Side-chain replacements in a minibinder against HicB

The target was a protein of the HicB family toxin-antitoxin system.

Target sequence: MHIYKVNVTRDEDAWMVEVPAIHRVTQALNLKEVDTMAKDLINIMTEEPVDTLQLDVHVQLPETVEAHMAESKRQRELADESSRKAAAESRLAAKTLHGMGVTLRDIGTMLGISYQRAHQLVNA

Starting binder sequence: MSKEEKRAQFLAGMYIELAIESALGENYEKAVRLFRRARKALEKAKGSPELLEYVEKKLEKLEKKVKA

All structures and changes in binding described here were predicted by computer, and none was measured in the lab.

The first candidate changed binder arginine 7 to histidine and leucine 34 to methionine. Arg7, in the first helix, had rested against target Gln27 and Leu29 and formed a salt bridge with target Glu33. Leu34, in the second helix, had touched target Ile44. The pair was predicted to be a large gain for binding, and it became the working design. His7 gave up the salt bridge but hydrogen-bonded to target Gln27 and lay against Gln27, Ala28 and Leu29. Met34 stayed on Ile44, while binder Met14 and Leu18 lost their packing against target Leu41 and Met45, respectively. A compact ring may have suited this stretch of target strand and loop better than a long, flexible arginine, although this candidate alone could not separate the replacements.

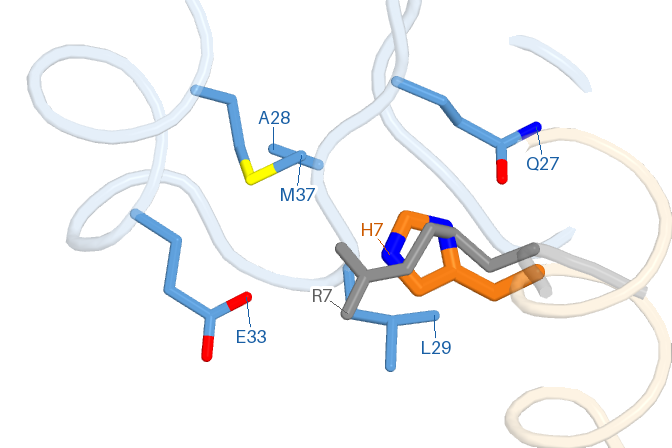
Binder arginine 7 to histidine, with the old side chain gray, the new one orange, and target Gln27, Ala28, Leu29, Glu33 and Met37 blue. These views use one predicted model apiece and draw its polar contacts as dashes; the description keeps to bonds found in a majority of the models.

The second candidate changed binder glutamine 9 to alanine and methionine 34 back to leucine. Gln9 had made no lasting contact, and Met34 had touched target Ile44. This variant was expected to bind about as well as the working design, which was kept. Ala9 also stayed clear of the target, Leu34 still met Ile44, and binder Lys30 gained a salt bridge with target Glu47. Since leucine and methionine seemed interchangeable here, His7 was the likelier source of the earlier gain.

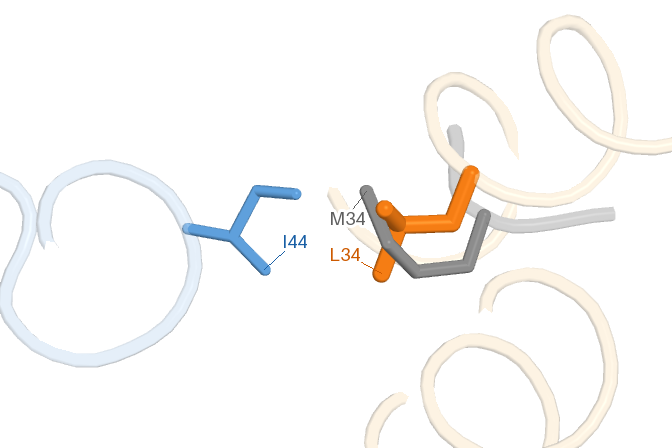
Binder methionine 34 to leucine, beside target Ile44.

Next came binder lysine 3 to isoleucine with methionine 34 to phenylalanine. Lys3 had leaned on target Asp13, and Met34 on target Ile44. Under this variant, interaction with the target was predicted to be strongly disfavoured, and it was dropped. Both new residues kept those partners. Binder Leu18 gained contact with target Arg24 and Met45, and binder Arg33 paired with target Glu47, but binder Lys30 lost its hydrogen bond to the backbone of target Ile44. The bulky ring may have disturbed that bond, or removing a positive charge beside Asp13 may have been costly.

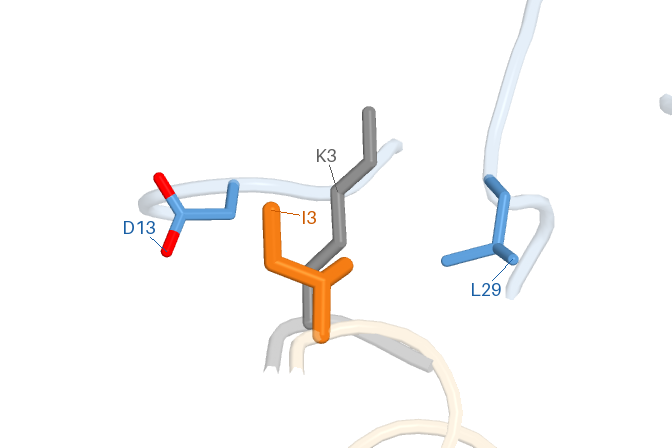
Binder lysine 3 to isoleucine, near target Asp13 and Leu29.

The fourth candidate changed binder lysine 3 to arginine and glutamate 21 to lysine. Lys3 had touched target Asp13, and Glu21, far along the same helix, had formed a salt bridge with target Arg24. The pair was computed to be a large loss for binding and was not kept. Arg3 lay against target Asp13 and Leu29 and hydrogen-bonded to their backbones, while Lys21 put a positive charge next to Arg24. Turning an attraction into a repulsion probably outweighed anything the new hydrogen bonds offered.

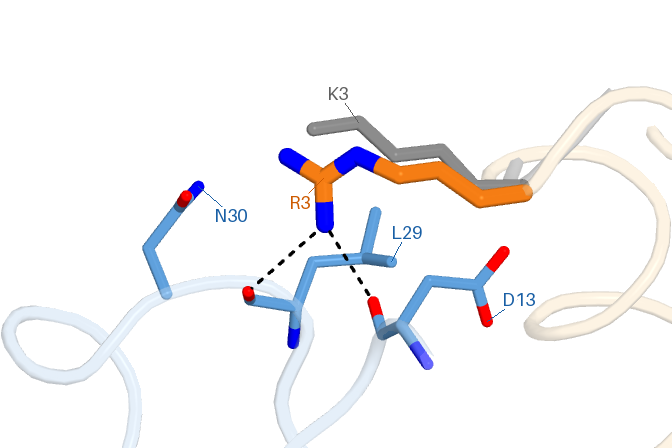
Binder lysine 3 to arginine, near target Asp13, Leu29 and Asn30.

Binder phenylalanine 10 to leucine was then combined with glutamate 21 to lysine. Phe10 had covered Met16, Thr26 and Gln27 on the target's strands, and Glu21 had paired with target Arg24. The variant was expected to bind far less tightly than the working design, which stood. It could not be placed reliably on the target, so its contacts were unknown. Leucine may have been too small to replace the broad ring, but the charge reversal could also have accounted for the result.

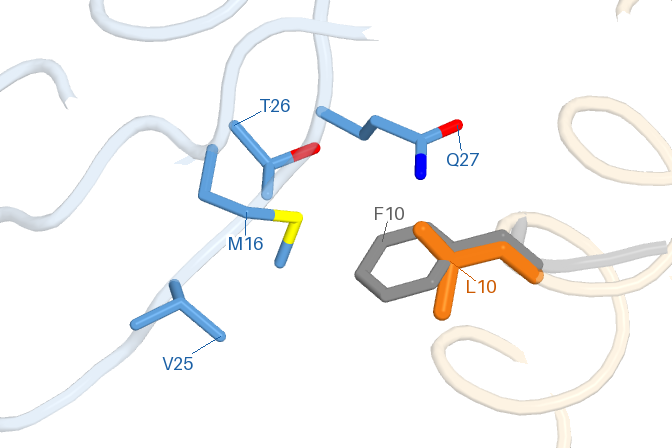
Binder phenylalanine 10 to leucine, overlaid on the working design's pose, with target Met16, Val25, Thr26 and Gln27.

The sixth candidate changed binder methionine 14 to glutamate and glutamate 21 to phenylalanine. Met14 had rested on target Thr26, and Glu21 had paired with target Arg24. Interaction was predicted to be heavily disfavoured, and neither replacement was carried forward. No dependable arrangement of the complex emerged. Plausibly, Glu14 brought a charge to a site that suited a nonpolar chain, while Phe21 could not supply the salt bridge.

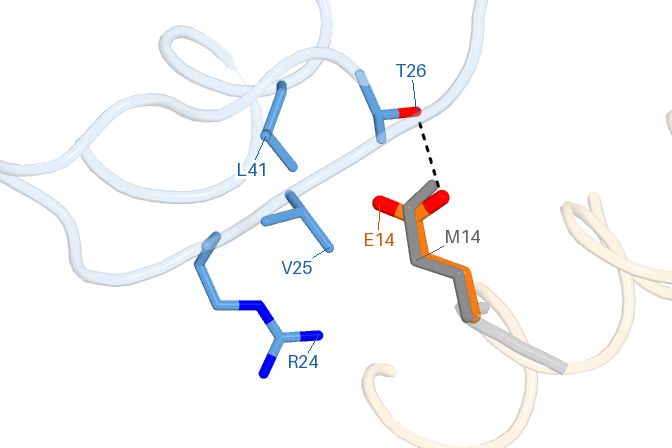
Binder methionine 14 to glutamate, among target Arg24, Val25, Thr26 and Leu41.

The seventh candidate changed binder glutamate 4 to methionine and phenylalanine 10 to glutamine. Glu4 had only grazed target Leu29, whereas Phe10 had lain across target Met16, Thr26 and Gln27. This was a large predicted loss for binding, and it was set aside. The binder's position was uncertain. With Glu21 intact this time and Glu4 peripheral, exchanging the aromatic ring for a polar amide seemed the likelier cause.

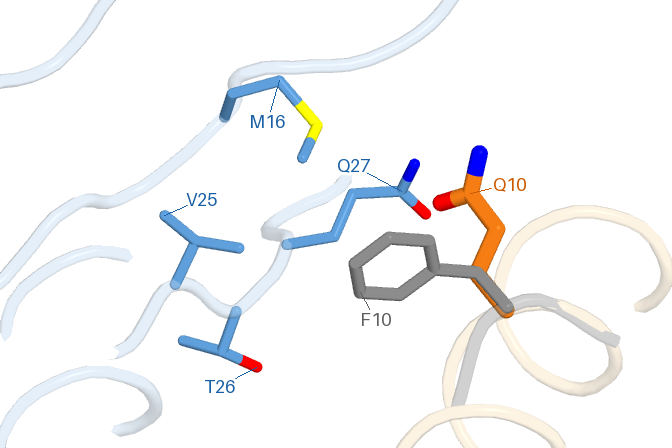
Binder phenylalanine 10 to glutamine, overlaid on the working design's pose, with target Met16, Val25, Thr26 and Gln27.

The eighth candidate changed binder leucine 18 to isoleucine and glycine 25 to alanine, both in the first helix. Leu18 had brushed target Arg24, Ile44 and Met45, and Gly25 had lacked a regular partner. The variant was expected to bind more tightly, and it became the working design, retaining His7 and Met34. Ile18 settled against Ile44 and Met45 on the target's helix, Ala25 made no lasting contact, and binder Arg33 gained a salt bridge with target Glu47. Isoleucine's branching may have fitted this nonpolar patch better, and alanine may have steadied the binder's helix. Neither could be credited alone.

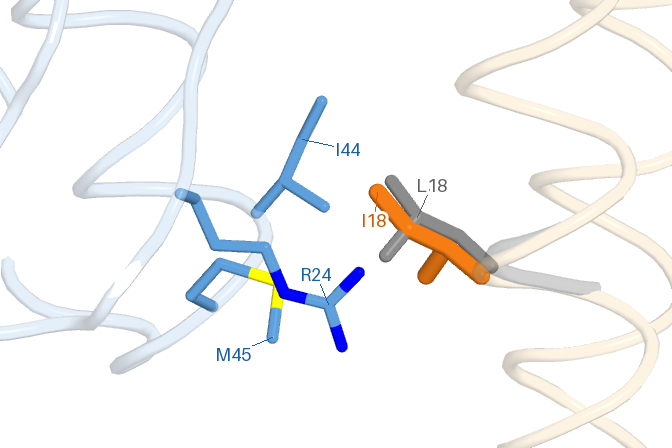
Binder leucine 18 to isoleucine, facing target Arg24, Ile44 and Met45.

Next, binder lysine 6 to tryptophan was paired with lysine 30 to glutamate. Lys6 had formed a salt bridge with target Asp13. Lys30, in the second helix, had lain along target Ile44 and hydrogen-bonded to its backbone. Interaction was modelled as strongly disfavoured, leaving the working design unchanged. No trustworthy complex was obtained, but tryptophan could not have kept the salt bridge, nor could glutamate have donated the hydrogen bond. Glu30 may also have been repelled by target Glu47.

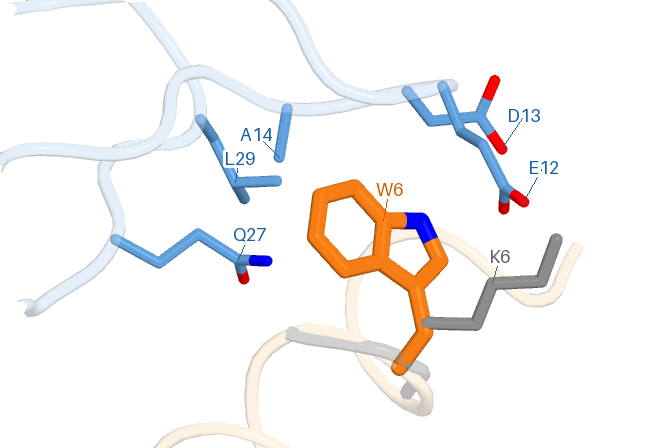
Binder lysine 6 to tryptophan, overlaid on the working design's pose, with target Glu12, Asp13, Ala14, Gln27 and Leu29.

The tenth candidate changed binder lysine 30 to tyrosine and arginine 37 to lysine. Both old residues had touched target Ile44, with Lys30 bonding to its backbone and Arg37 also pairing with target Asp40. The combination was a large computed loss for binding and was discarded. Its contacts could not be read with confidence. A rigid tyrosine may have missed the backbone bond, and lysine, though still positive, may have lacked arginine's reach.

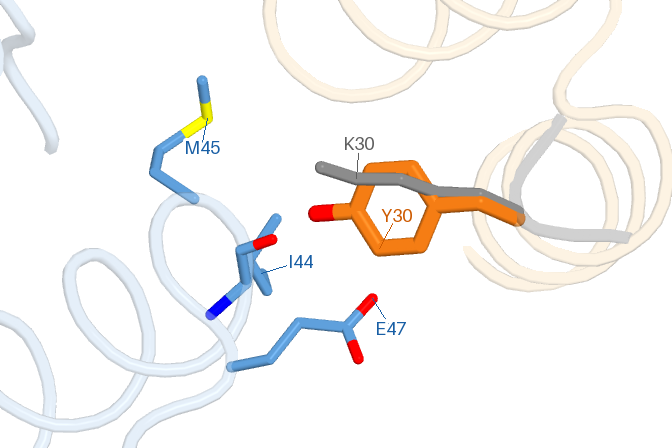
Binder lysine 30 to tyrosine, overlaid on the working design's pose, with target Ile44, Met45 and Glu47.

The eleventh candidate changed binder glutamate 21 to lysine and arginine 37 to alanine. These had formed salt bridges with target Arg24 and Asp40, respectively. The variant was expected to bind far more weakly than the working design and was not adopted. It found no well-defined place on the target, probably because each binder helix had lost a complementary charge.

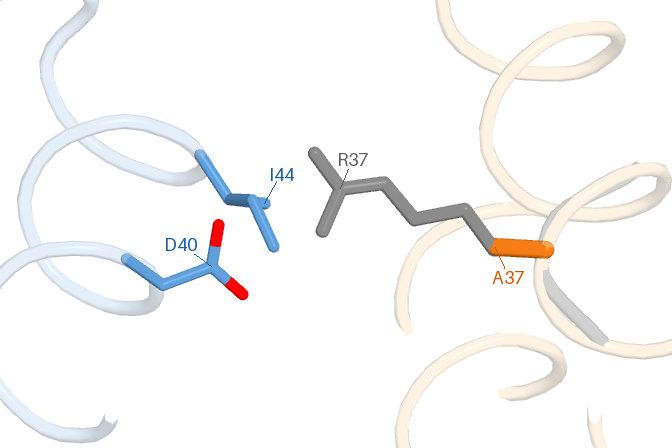
Binder arginine 37 to alanine, overlaid on the working design's pose, with target Asp40 and Ile44.

Binder tyrosine 15 to phenylalanine was then tried with glutamate 17 to alanine. Tyr15 had lightly touched target Asp40 and Ile44, and Glu17 had just reached target Arg24. Interaction was predicted to be strongly disfavoured, and the working design stood. Phe15 only skimmed Ile44, and Ala17 had no consistent partner. These small contact changes did not explain so large an effect, although the hydroxyl near Asp40 or the negative charge near Arg24 may have mattered.

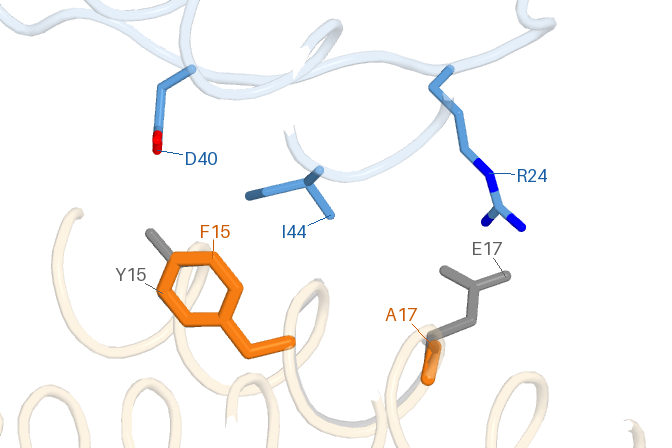
Binder tyrosine 15 to phenylalanine and glutamate 17 to alanine, with target Arg24, Asp40 and Ile44.

The thirteenth candidate changed binder glutamate 21 to lysine and lysine 30 to arginine. Glu21 had paired with target Arg24, and Lys30 had bonded to the backbone of target Ile44. Together they were a large predicted loss for binding, and both were dropped. The bound arrangement was unresolved. Because arginine preserved the charge at position 30, suspicion fell mainly on the reversal at position 21, though Arg30 was not shown to be harmless.

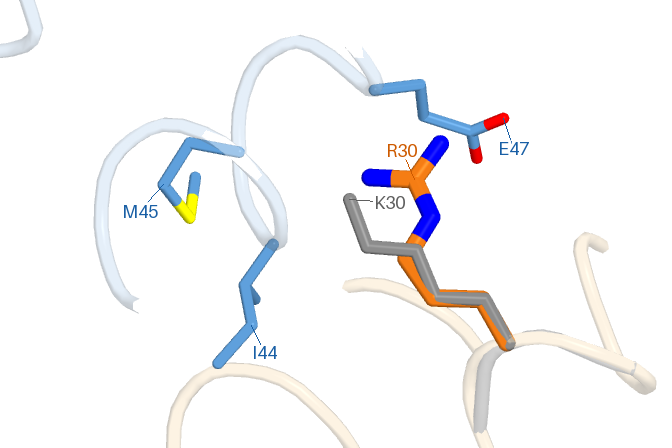
Binder lysine 30 to arginine, overlaid on the working design's pose, with target Ile44, Met45 and Glu47.

The fourteenth candidate changed binder leucine 11 to methionine and glutamate 17 to glycine. Leu11 had sat against target Met37, and Glu17 had grazed target Arg24. The variant was expected to bind less tightly than the working design, which was retained. Met11 still met Met37, and Gly17 made no lasting contact. Binder His7 lost touch with target Ala28, and binder Arg33 lost its bridge to target Glu47. Glycine may have loosened the helix while removing a helpful charge, or methionine may have shifted the fit.

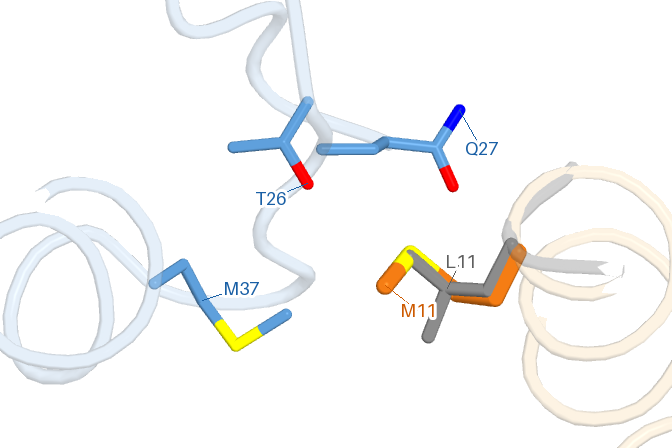
Binder leucine 11 to methionine, near target Thr26, Gln27 and Met37.

Next came binder glutamate 4 to aspartate with lysine 6 to glutamine. Glu4 had brushed target Leu29, and Lys6 had paired with target Asp13. Interaction was computed to be disfavoured, and the candidate was not kept. Asp4 remained in slight contact with Leu29, Gln6 scarcely reached Asp13, and binder His7 again lost target Ala28. The missing salt bridge was the most plausible explanation, consistent with the earlier candidate containing Trp6.

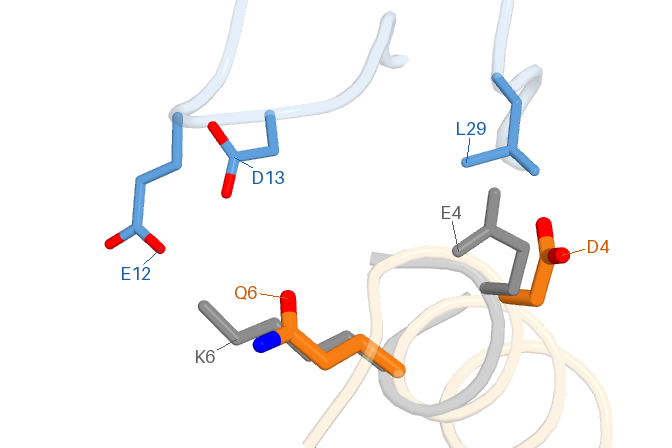
Binder lysine 6 to glutamine and glutamate 4 to aspartate, with target Glu12, Asp13 and Leu29.

The sixteenth candidate changed binder leucine 11 to arginine and glutamate 21 to methionine. Leu11 had rested on target Met37, and Glu21 had paired with target Arg24. The pair was predicted to be a large loss for binding and was rejected. No reliable placement was found. Arginine probably forced a charge into a nonpolar contact, while methionine removed the charge that had matched Arg24.

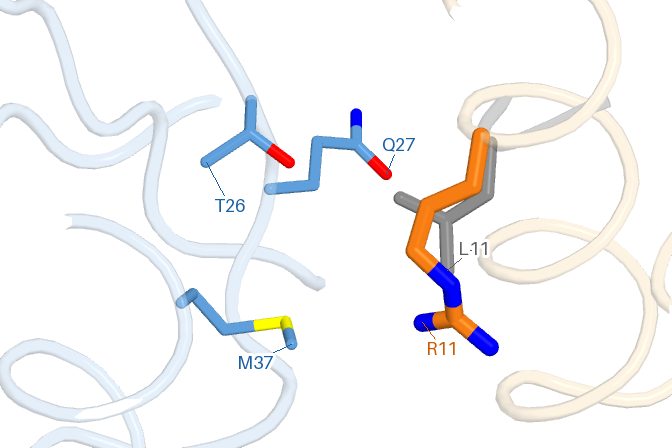
Binder leucine 11 to arginine, overlaid on the working design's pose, with target Thr26, Gln27 and Met37.

The best design overall was the eighth candidate, carrying arginine 7 to histidine, leucine 18 to isoleucine, glycine 25 to alanine and leucine 34 to methionine. Its interface was modelled with confidence, and its predicted binding was far better than that of the starting design.

Final binder sequence: MSKEEKHAQFLAGMYIEIAIESALAENYEKAVRMFRRARKALEKAKGSPELLEYVEKKLEKLEKKVKA

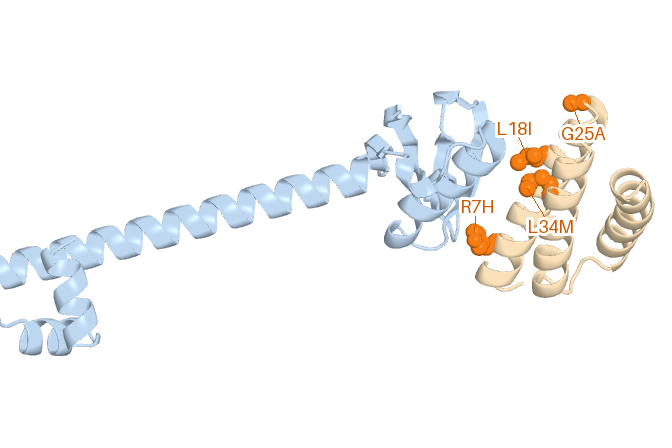
The whole final complex, with the target pale blue, the binder pale orange, and side chains that differ from the start as orange spheres.

The predictions favoured a first binder helix with histidine at position 7 against target Gln27 to Leu29, followed by a nonpolar face: aromatic Phe10 over the target's strands, Leu11 on target Met37, Met14 on target Thr26, and Ile18 on target Ile44 and Met45. At position 34 in the second helix, either methionine or leucine served against Ile44. Around this core they favoured complementary charges, with binder Lys6, Glu21, Arg33 and Arg37 facing target Asp13, Arg24, Glu47 and Asp40, respectively, and binder Lys30 bonding to the Ile44 backbone.

Because replacements came in pairs, each single preference remained an inference. Taken together, the predictions argued against a positive charge facing target Arg24, loss of the salt bridges or the backbone bond, polar or charged residues at binder positions 10, 11 and 14, and a bulky ring at position 34. They also favoured keeping binder Lys3, Tyr15 and Glu17, however modest their contacts looked.